# Substitutions in a nanobody modelled against a MazG-like protein

## Starting design

The starting design is a 122-residue nanobody set against a largely helical site on a MazG-like family protein from an unclassified Streptomyces. All structures and binding changes here are computed, not measured.

Target sequence: MDNVWKTIGALAARFDEHDRERGVEPQESMTLQILKIGEEFGEAAQAVIGAKGTNPRKGHSHTWSDVESEVADVIVTAMVALARMRPDAPAFFAEHLREKSERFL

Starting nanobody: EVQLVESGGGLVQPGGSLRLSCAASGFPFDYYRMSWVRQAPGKGLEWIGRIKDTGGTRYNPSLKSLVTISRDNSKNTLYLQMNSLRAEDTATYYCARGGFFGFGDLEGLDIWGQGTTVTVSS

Modelled complex:
Amino acid sequence: MDNVWKTIGALAARFDEHDRERGVEPQESMTLQILKIGEEFGEAAQAVIGAKGTNPRKGHSHTWSDVESEVADVIVTAMVALARMRPDAPAFFAEHLREKSERFL
Amino acid sequence: EVQLVESGGGLVQPGGSLRLSCAASGFPFDYYRMSWVRQAPGKGLEWIGRIKDTGGTRYNPSLKSLVTISRDNSKNTLYLQMNSLRAEDTATYYCARGGFFGFGDLEGLDIWGQGTTVTVSS
Repeated sequence: MDNVWKTIGALAARFDEHDRERGVEPQESMTLQILKIGEEFGEAAQAVIGAKGTNPRKGHSHTWSDVESEVADVIVTAMVALARMRPDAPAFFAEHLREKSERFL
Repeated sequence: EVQLVESGGGLVQPGGSLRLSCAASGFPFDYYRMSWVRQAPGKGLEWIGRIKDTGGTRYNPSLKSLVTISRDNSKNTLYLQMNSLRAEDTATYYCARGGFFGFGDLEGLDIWGQGTTVTVSS
């Protein structure tokens, strides 16, 4: 898990650098990052619809492998968002997960 | 000003290849899904495909063997590579920016370029 968060941190730093170079205001950067989570969720929903073939005009446009990939993109995007919000994102997330697991496990 | 400007269109012989470019400005290109759409003379819009900010692509199944979409986020540029072109590929080709909640092939395309014309003719 630490290796994953190191990679996520590097991605987060890359986005911060690109936004700084382009003059994107920090509040706009955060807004765009949160909207990307929503966009990835929409891609996952589209993939499920396509894999099940429930859109009568399109049929089976996606596979379940596509669904898995889109879910992974949701996870990556959310982790990047958290890492951009806090330098201690790994510890913060681990504590958050621990608190949640006490309620349900 | 938010702009998309396509280039690289022109006359090409059947069987030929062509690469179109789309230069983006005025918005943080890295964050957006981008699409290519075409319109043959007298016809409706035909979605070609889209590329995610991270490079993941999806294509119109009827065009999948013909086209490749790529992007260079460092240059704010979207590309469409077309191969084995046929007369029916004659069209105006548009790049378009995907809004964050557009989930259909042509849905949620909120900013469009002016288009570049490709003519495939002997």

Numbering is sequential along each chain and follows no antibody scheme.

The binder's R33, R50 and K52 form salt bridges with an acidic patch made of target E39, E40, E43, E70 and D73. In CDR1, Y31 hydrogen-bonds to target D19 and R84. In CDR3, F100, F101 and F103 lie along the target's helical stretch from L32 to Q46. This design is the first running best.

## R58H and G98R

The predicted effect of R58H with G98R is negative. In CDR2, R58 hydrogen-bonds to target H62 and the S61 backbone and pairs with D66, while G98 in CDR3 has no steady partner. The variant cannot be placed reliably on the target, so contacts do not explain the result.

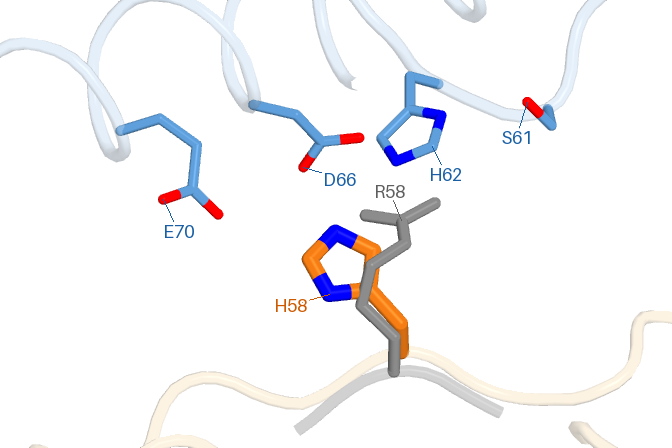
R58H is shown near target S61, H62 and D66, with the old side chain gray, the new one orange and target residues blue. The close-ups each come from a single predicted structure, whose polar contacts are dashed; the discussion ignores those that don't recur across predictions.

## R33Y, R58F and F101D

These substitutions are expected to reduce affinity. They remove arginines that pair with target E39, E43 and D66, along with a ring resting on target L35 and G38. The new pose is uncertain, but a more negative binder plausibly suits this acidic surface less well.

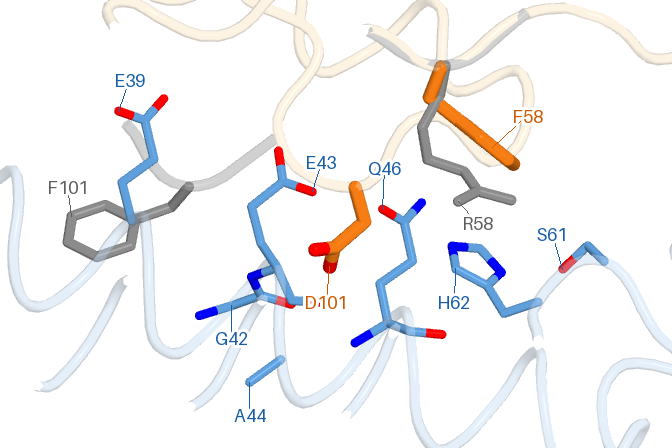
R58F and F101D are laid onto the earlier pose, near target E39, E43, S61 and H62.

## R58G, G98P and F100Y

Here the predicted effect is negative. Glycine lacks the side chain that reaches target H62 and D66, proline restricts the CDR3 backbone, and tyrosine adds a hydroxyl to a ring beside target L32 and L35. Any could contribute, and no dependable pose distinguishes them.

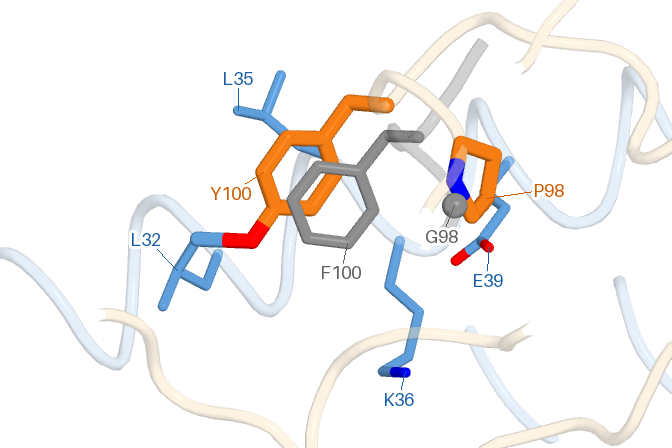
F100Y and G98P appear with target L32, L35, K36 and E39.

## K52H, G99K and G104H

This combination is expected to lower affinity. Binder K52 bridges to target E40, E70 and D73, whereas the glycines only graze target E39 and Q46. The variant's placement is unresolved, but a shorter, mostly neutral histidine is probably a poor replacement for lysine among these carboxylates.

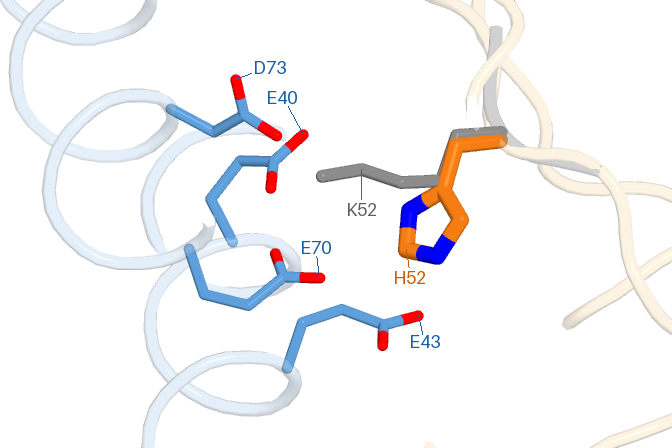
K52H is overlaid on the earlier pose among target E40, E43, E70 and D73.

## R58K and F100Y

Although conservative, this pair has a negative predicted effect. Lysine keeps the charge facing target D66 but offers less hydrogen bonding than arginine, and tyrosine makes the ring beside target L32 and L35 more polar. With no trustworthy pose, the cause stays open.

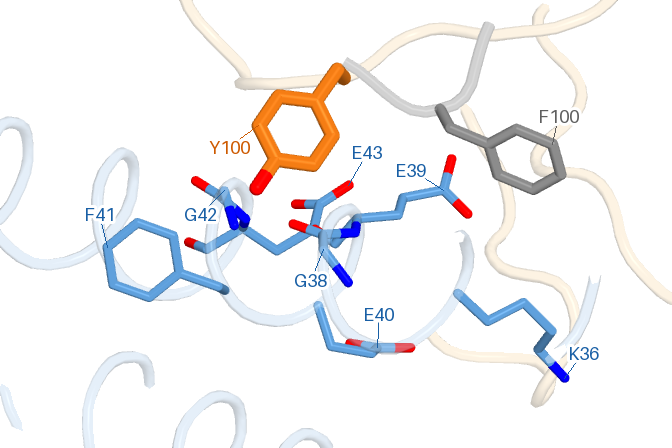
F100Y is superimposed on the earlier pose beside target K36, E39 and E40.

## D30G and Y31F

D30G with Y31F is expected to reduce affinity, leaving the starting design as the running best. CDR1 gives up the carboxylate that pairs with target R22 and the hydroxyl of the tyrosine bonded to target D19 and R84. Losing that hydroxyl may matter, though the new geometry is uncertain.

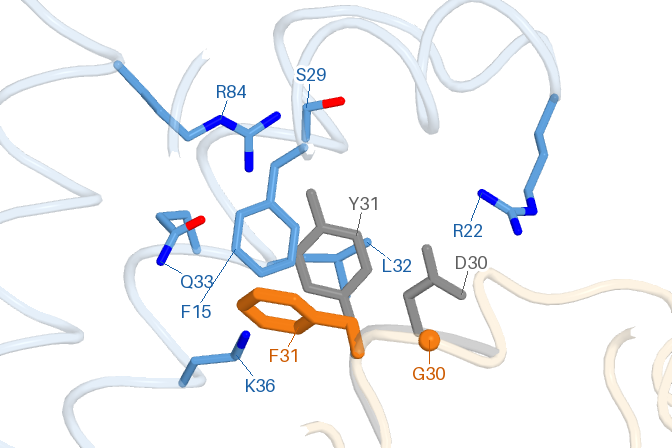
Y31F and D30G are laid onto the earlier pose near target R22, L32 and R84.

## P28L, T54L and R58H

The predicted effect of this set is positive, and all three substitutions enter the running best. Binder position 28 trades contact with target L32 for R22 and V24. L54 rests against target F15, where threonine has no steady contact. H58 keeps contact and hydrogen bonding with target H62 but loses the S61 bond and D66 salt bridge. Added nonpolar contact from the leucines may account for the gain, although no substitution is isolated.

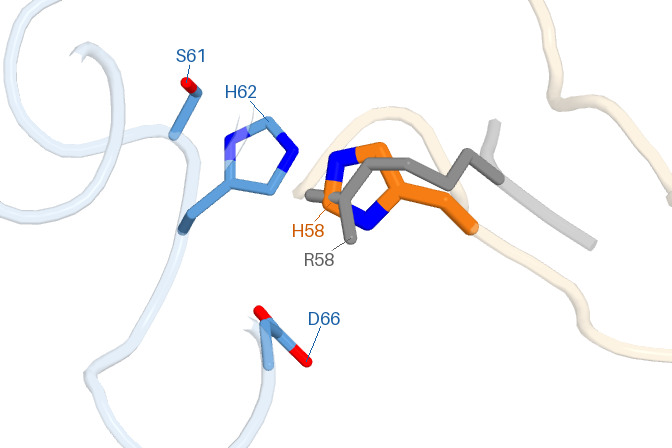
R58H is shown beside target S61, H62 and D66.

## L28F and L54T

This pair is expected to reduce affinity sharply. A bulkier ring replaces the leucine against target R22 and V24, and a small polar residue replaces the one against F15. No reliable pose emerges, but the result fits a role for either leucine or both.

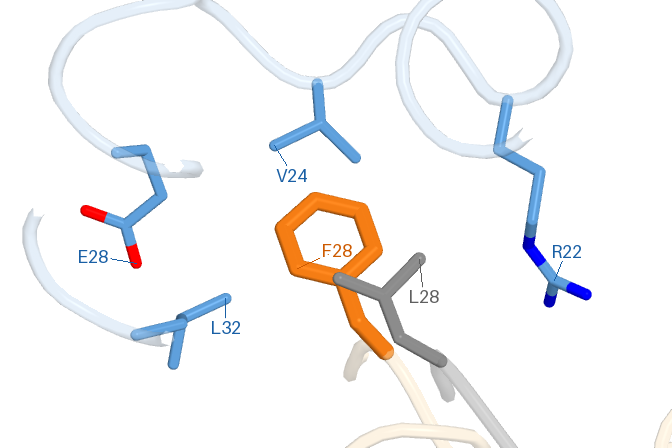
L28F appears with target R22, V24, E28 and L32.

## L54T, H58R and E107G

The predicted effect is strongly negative. Two reversions remove the leucine on target F15 and restore arginine near H62, while binder E107 has no steady contact to lose. L54T, shared with the previous variant, is a plausible cause, though the complex is poorly defined.

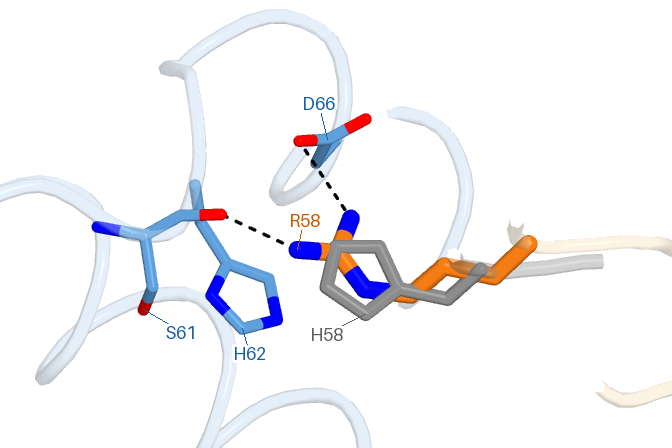
H58R is drawn with target S61, H62 and D66.

## R50Q and L54I

A large reduction in affinity is expected from R50Q with L54I. In the running best, R50 pairs with target E43 and E70, salt bridges that neutral glutamine cannot form. Isoleucine branches closer to the backbone and may fit target F15 less well. Both explanations are inferences, since the pose is unsettled.

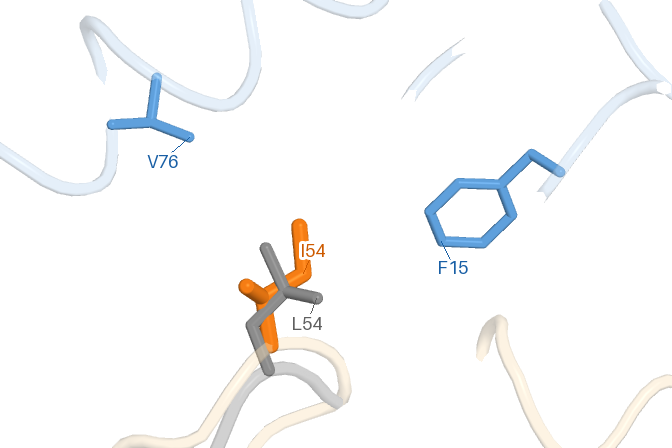
L54I is shown near target F15 and V76.

## L28F, H58S and G104Q

These substitutions have a strongly negative predicted effect. They enlarge the side chain against target R22 and V24, shorten the one against H62, and replace a flexible glycine near Q46. L28F again accompanies a large loss, but the variant's position is too uncertain to show why.

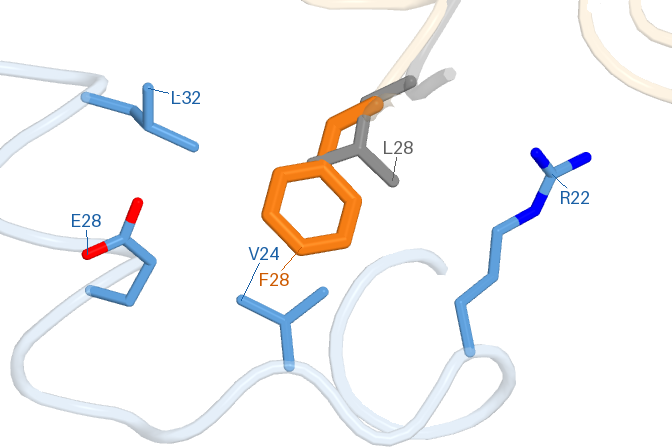
L28F is drawn among target R22, V24, E28 and L32.

## G98R, G99A and F100R

This CDR3 variant is expected to enhance affinity and becomes the running best. Binder position 100 exchanges nonpolar contact with target L32 and L35 for contact and a salt bridge with E39. Neither R98 nor A99 steadily touches the target. Binder F101 gains a backbone hydrogen bond to target E39, and binder H58 bonds to the target S61 backbone, though binder D30 now lies near the like-charged target D19. Better pairing with E39 is a likely contributor.

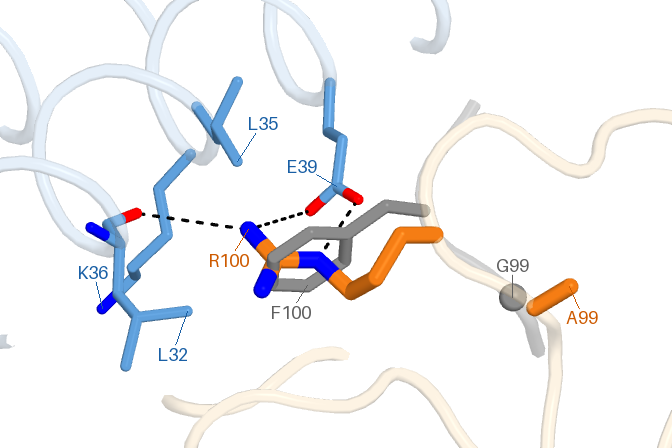
F100R and G99A appear beside target L32, L35, K36 and E39.

## Y31V, D53E and F103Y

The predicted effect is large and negative. Valine cannot reproduce the tyrosine's hydrogen bonds to target D19 and R84. Glutamate lengthens an acid held near target K36 and E40, and F103Y adds a hydroxyl to a ring lying against target E39, G42, E43 and Q46. Without a credible pose, their shares are unknown.

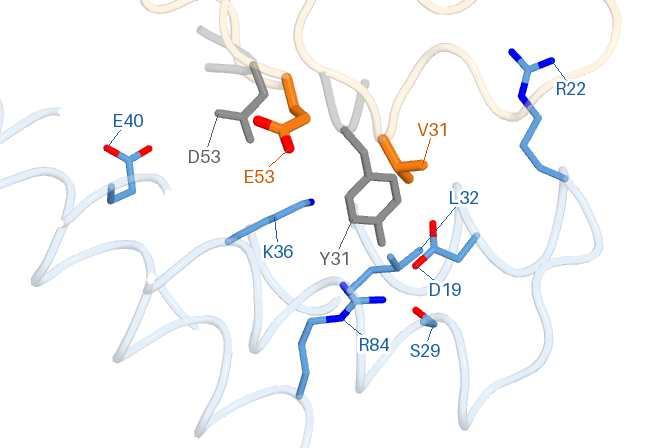
Y31V and D53E are shown with target D19, K36, E40 and R84.

## L54T, R100F and E107G

Together these are expected to reduce affinity greatly. Binder T54 loses contact with target F15, and F100 returns to target L32 and L35, still touching E39 but without a salt bridge. Gains elsewhere, including binder R98 pairing with target E43, evidently do not compensate. The result suggests that L54, R100 or both matter.

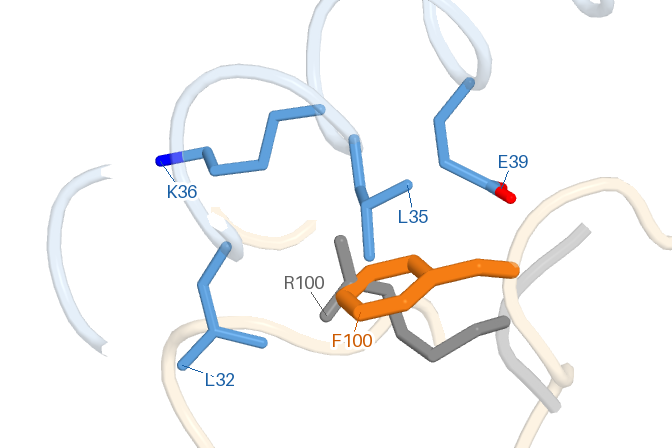
R100F is drawn beside target L32, L35, K36 and E39.

## Y31H, R50D and H58Y

This variant's predicted effect is strongly negative. Binder H31 still bonds to target D19 but loses R84 and K36. D50 forfeits the salt bridges to target E43 and E70 and may be repelled by them. Y58 touches target H62, D66 and E70 and hydrogen-bonds to E70, which appears insufficient to offset these losses.

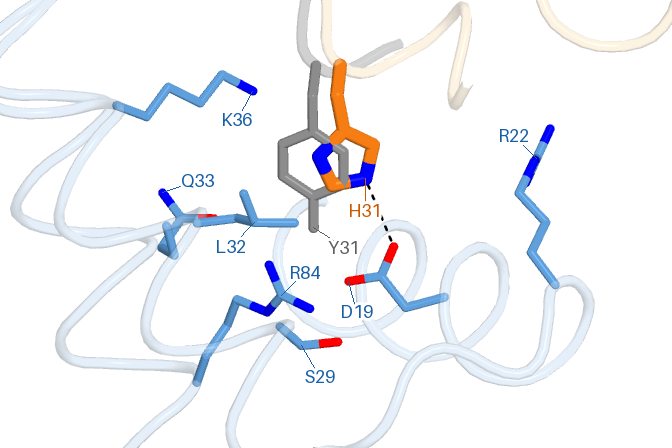
Y31H appears with target D19, L32, K36 and R84.

## D30L and E107G

D30L with E107G is expected to enhance affinity, and both join the running best. Binder D30 bonds to target H18 and R22 but sits close to the negative D19. Leucine instead lies against target F15 and H18, plausibly relieving repulsion while covering aromatic surface. E107G removes only a glancing contact with target K58, so D30L is the likelier contributor, though it is not tested alone.

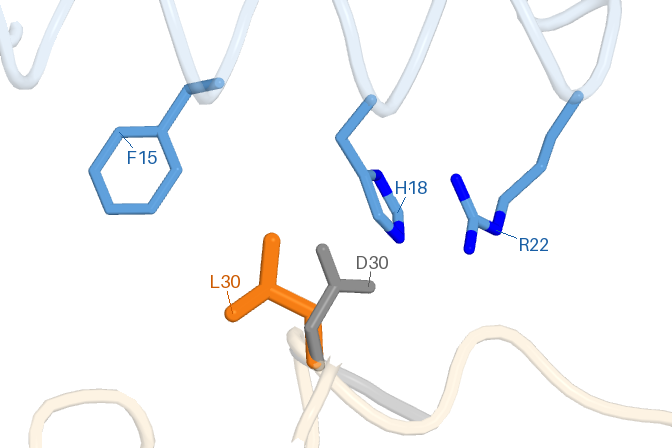
D30L is shown with target F15, H18 and R22.

## K52N, L54V and F101T

A strongly negative effect is predicted for this set. Binder N52 hydrogen-bonds to target E40 and D73 but loses lysine's salt bridges, including the one to E70. V54 keeps target F15 while trading L11 for V76, and T101 loses the hold on target L35, G38 and E39. Lost charge pairing and reduced helix coverage probably both contribute.

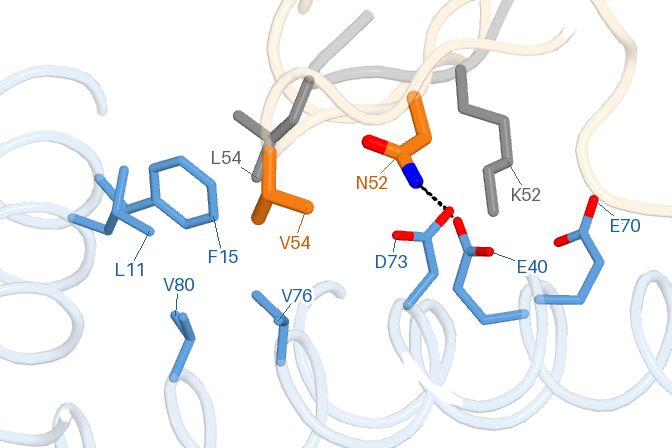
K52N and L54V appear among target L11, F15, E40, E70, D73 and V76.

## Final design

The best design overall carries P28L, D30L, T54L, R58H, G98R, G99A, F100R and E107G. Its interface is modelled with confidence, and its predicted binding is far better than that of the starting design.

Final nanobody: EVQLVESGGGLVQPGGSLRLSCAASGFLFLYYRMSWVRQAPGKGLEWIGRIKDLGGTHYNPSLKSLVTISRDNSKNTLYLQMNSLRAEDTATYYCARRARFGFGDLGGLDIWGQGTTVTVSS

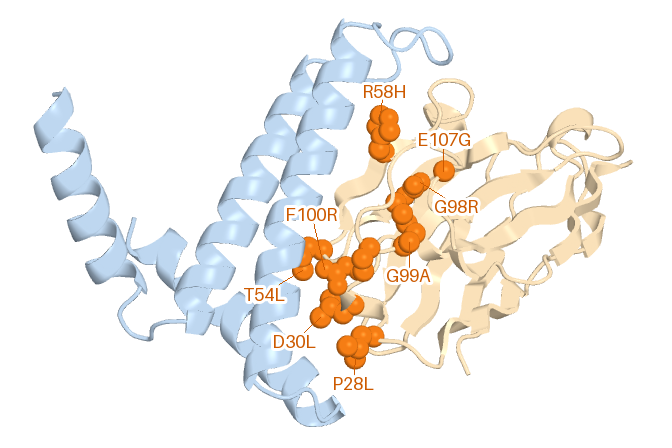
The whole final complex shows the target in pale blue, the binder in pale orange and side chains that differ from the start as orange spheres.

## What this target wants from a binder

The predictions favor long, positive side chains facing the acidic patch: binder R33 and R50 at target E43, K52 among E40, E70 and D73, and R100 at E39. They also favor leucines at binder positions 28, 30 and 54, which together cover target L11, F15, H18, R22 and V24.

The favored interface keeps binder Y31 bonded to target D19 and R84, H58 against the target's S61–H62 loop, and F101 and F103 over the helix at target G38 and G42, where the absent side chains likely leave room for rings. Binder acids D53 and D105 pair with target K36 and K58.

The predictions argue against removing positive charge at binder positions 50 or 52, replacing Y31 or F101, enlarging L28 to phenylalanine, putting a β-branched residue at 54, or keeping an acid at 30. Because every variant combines substitutions, these position-by-position preferences remain inferences.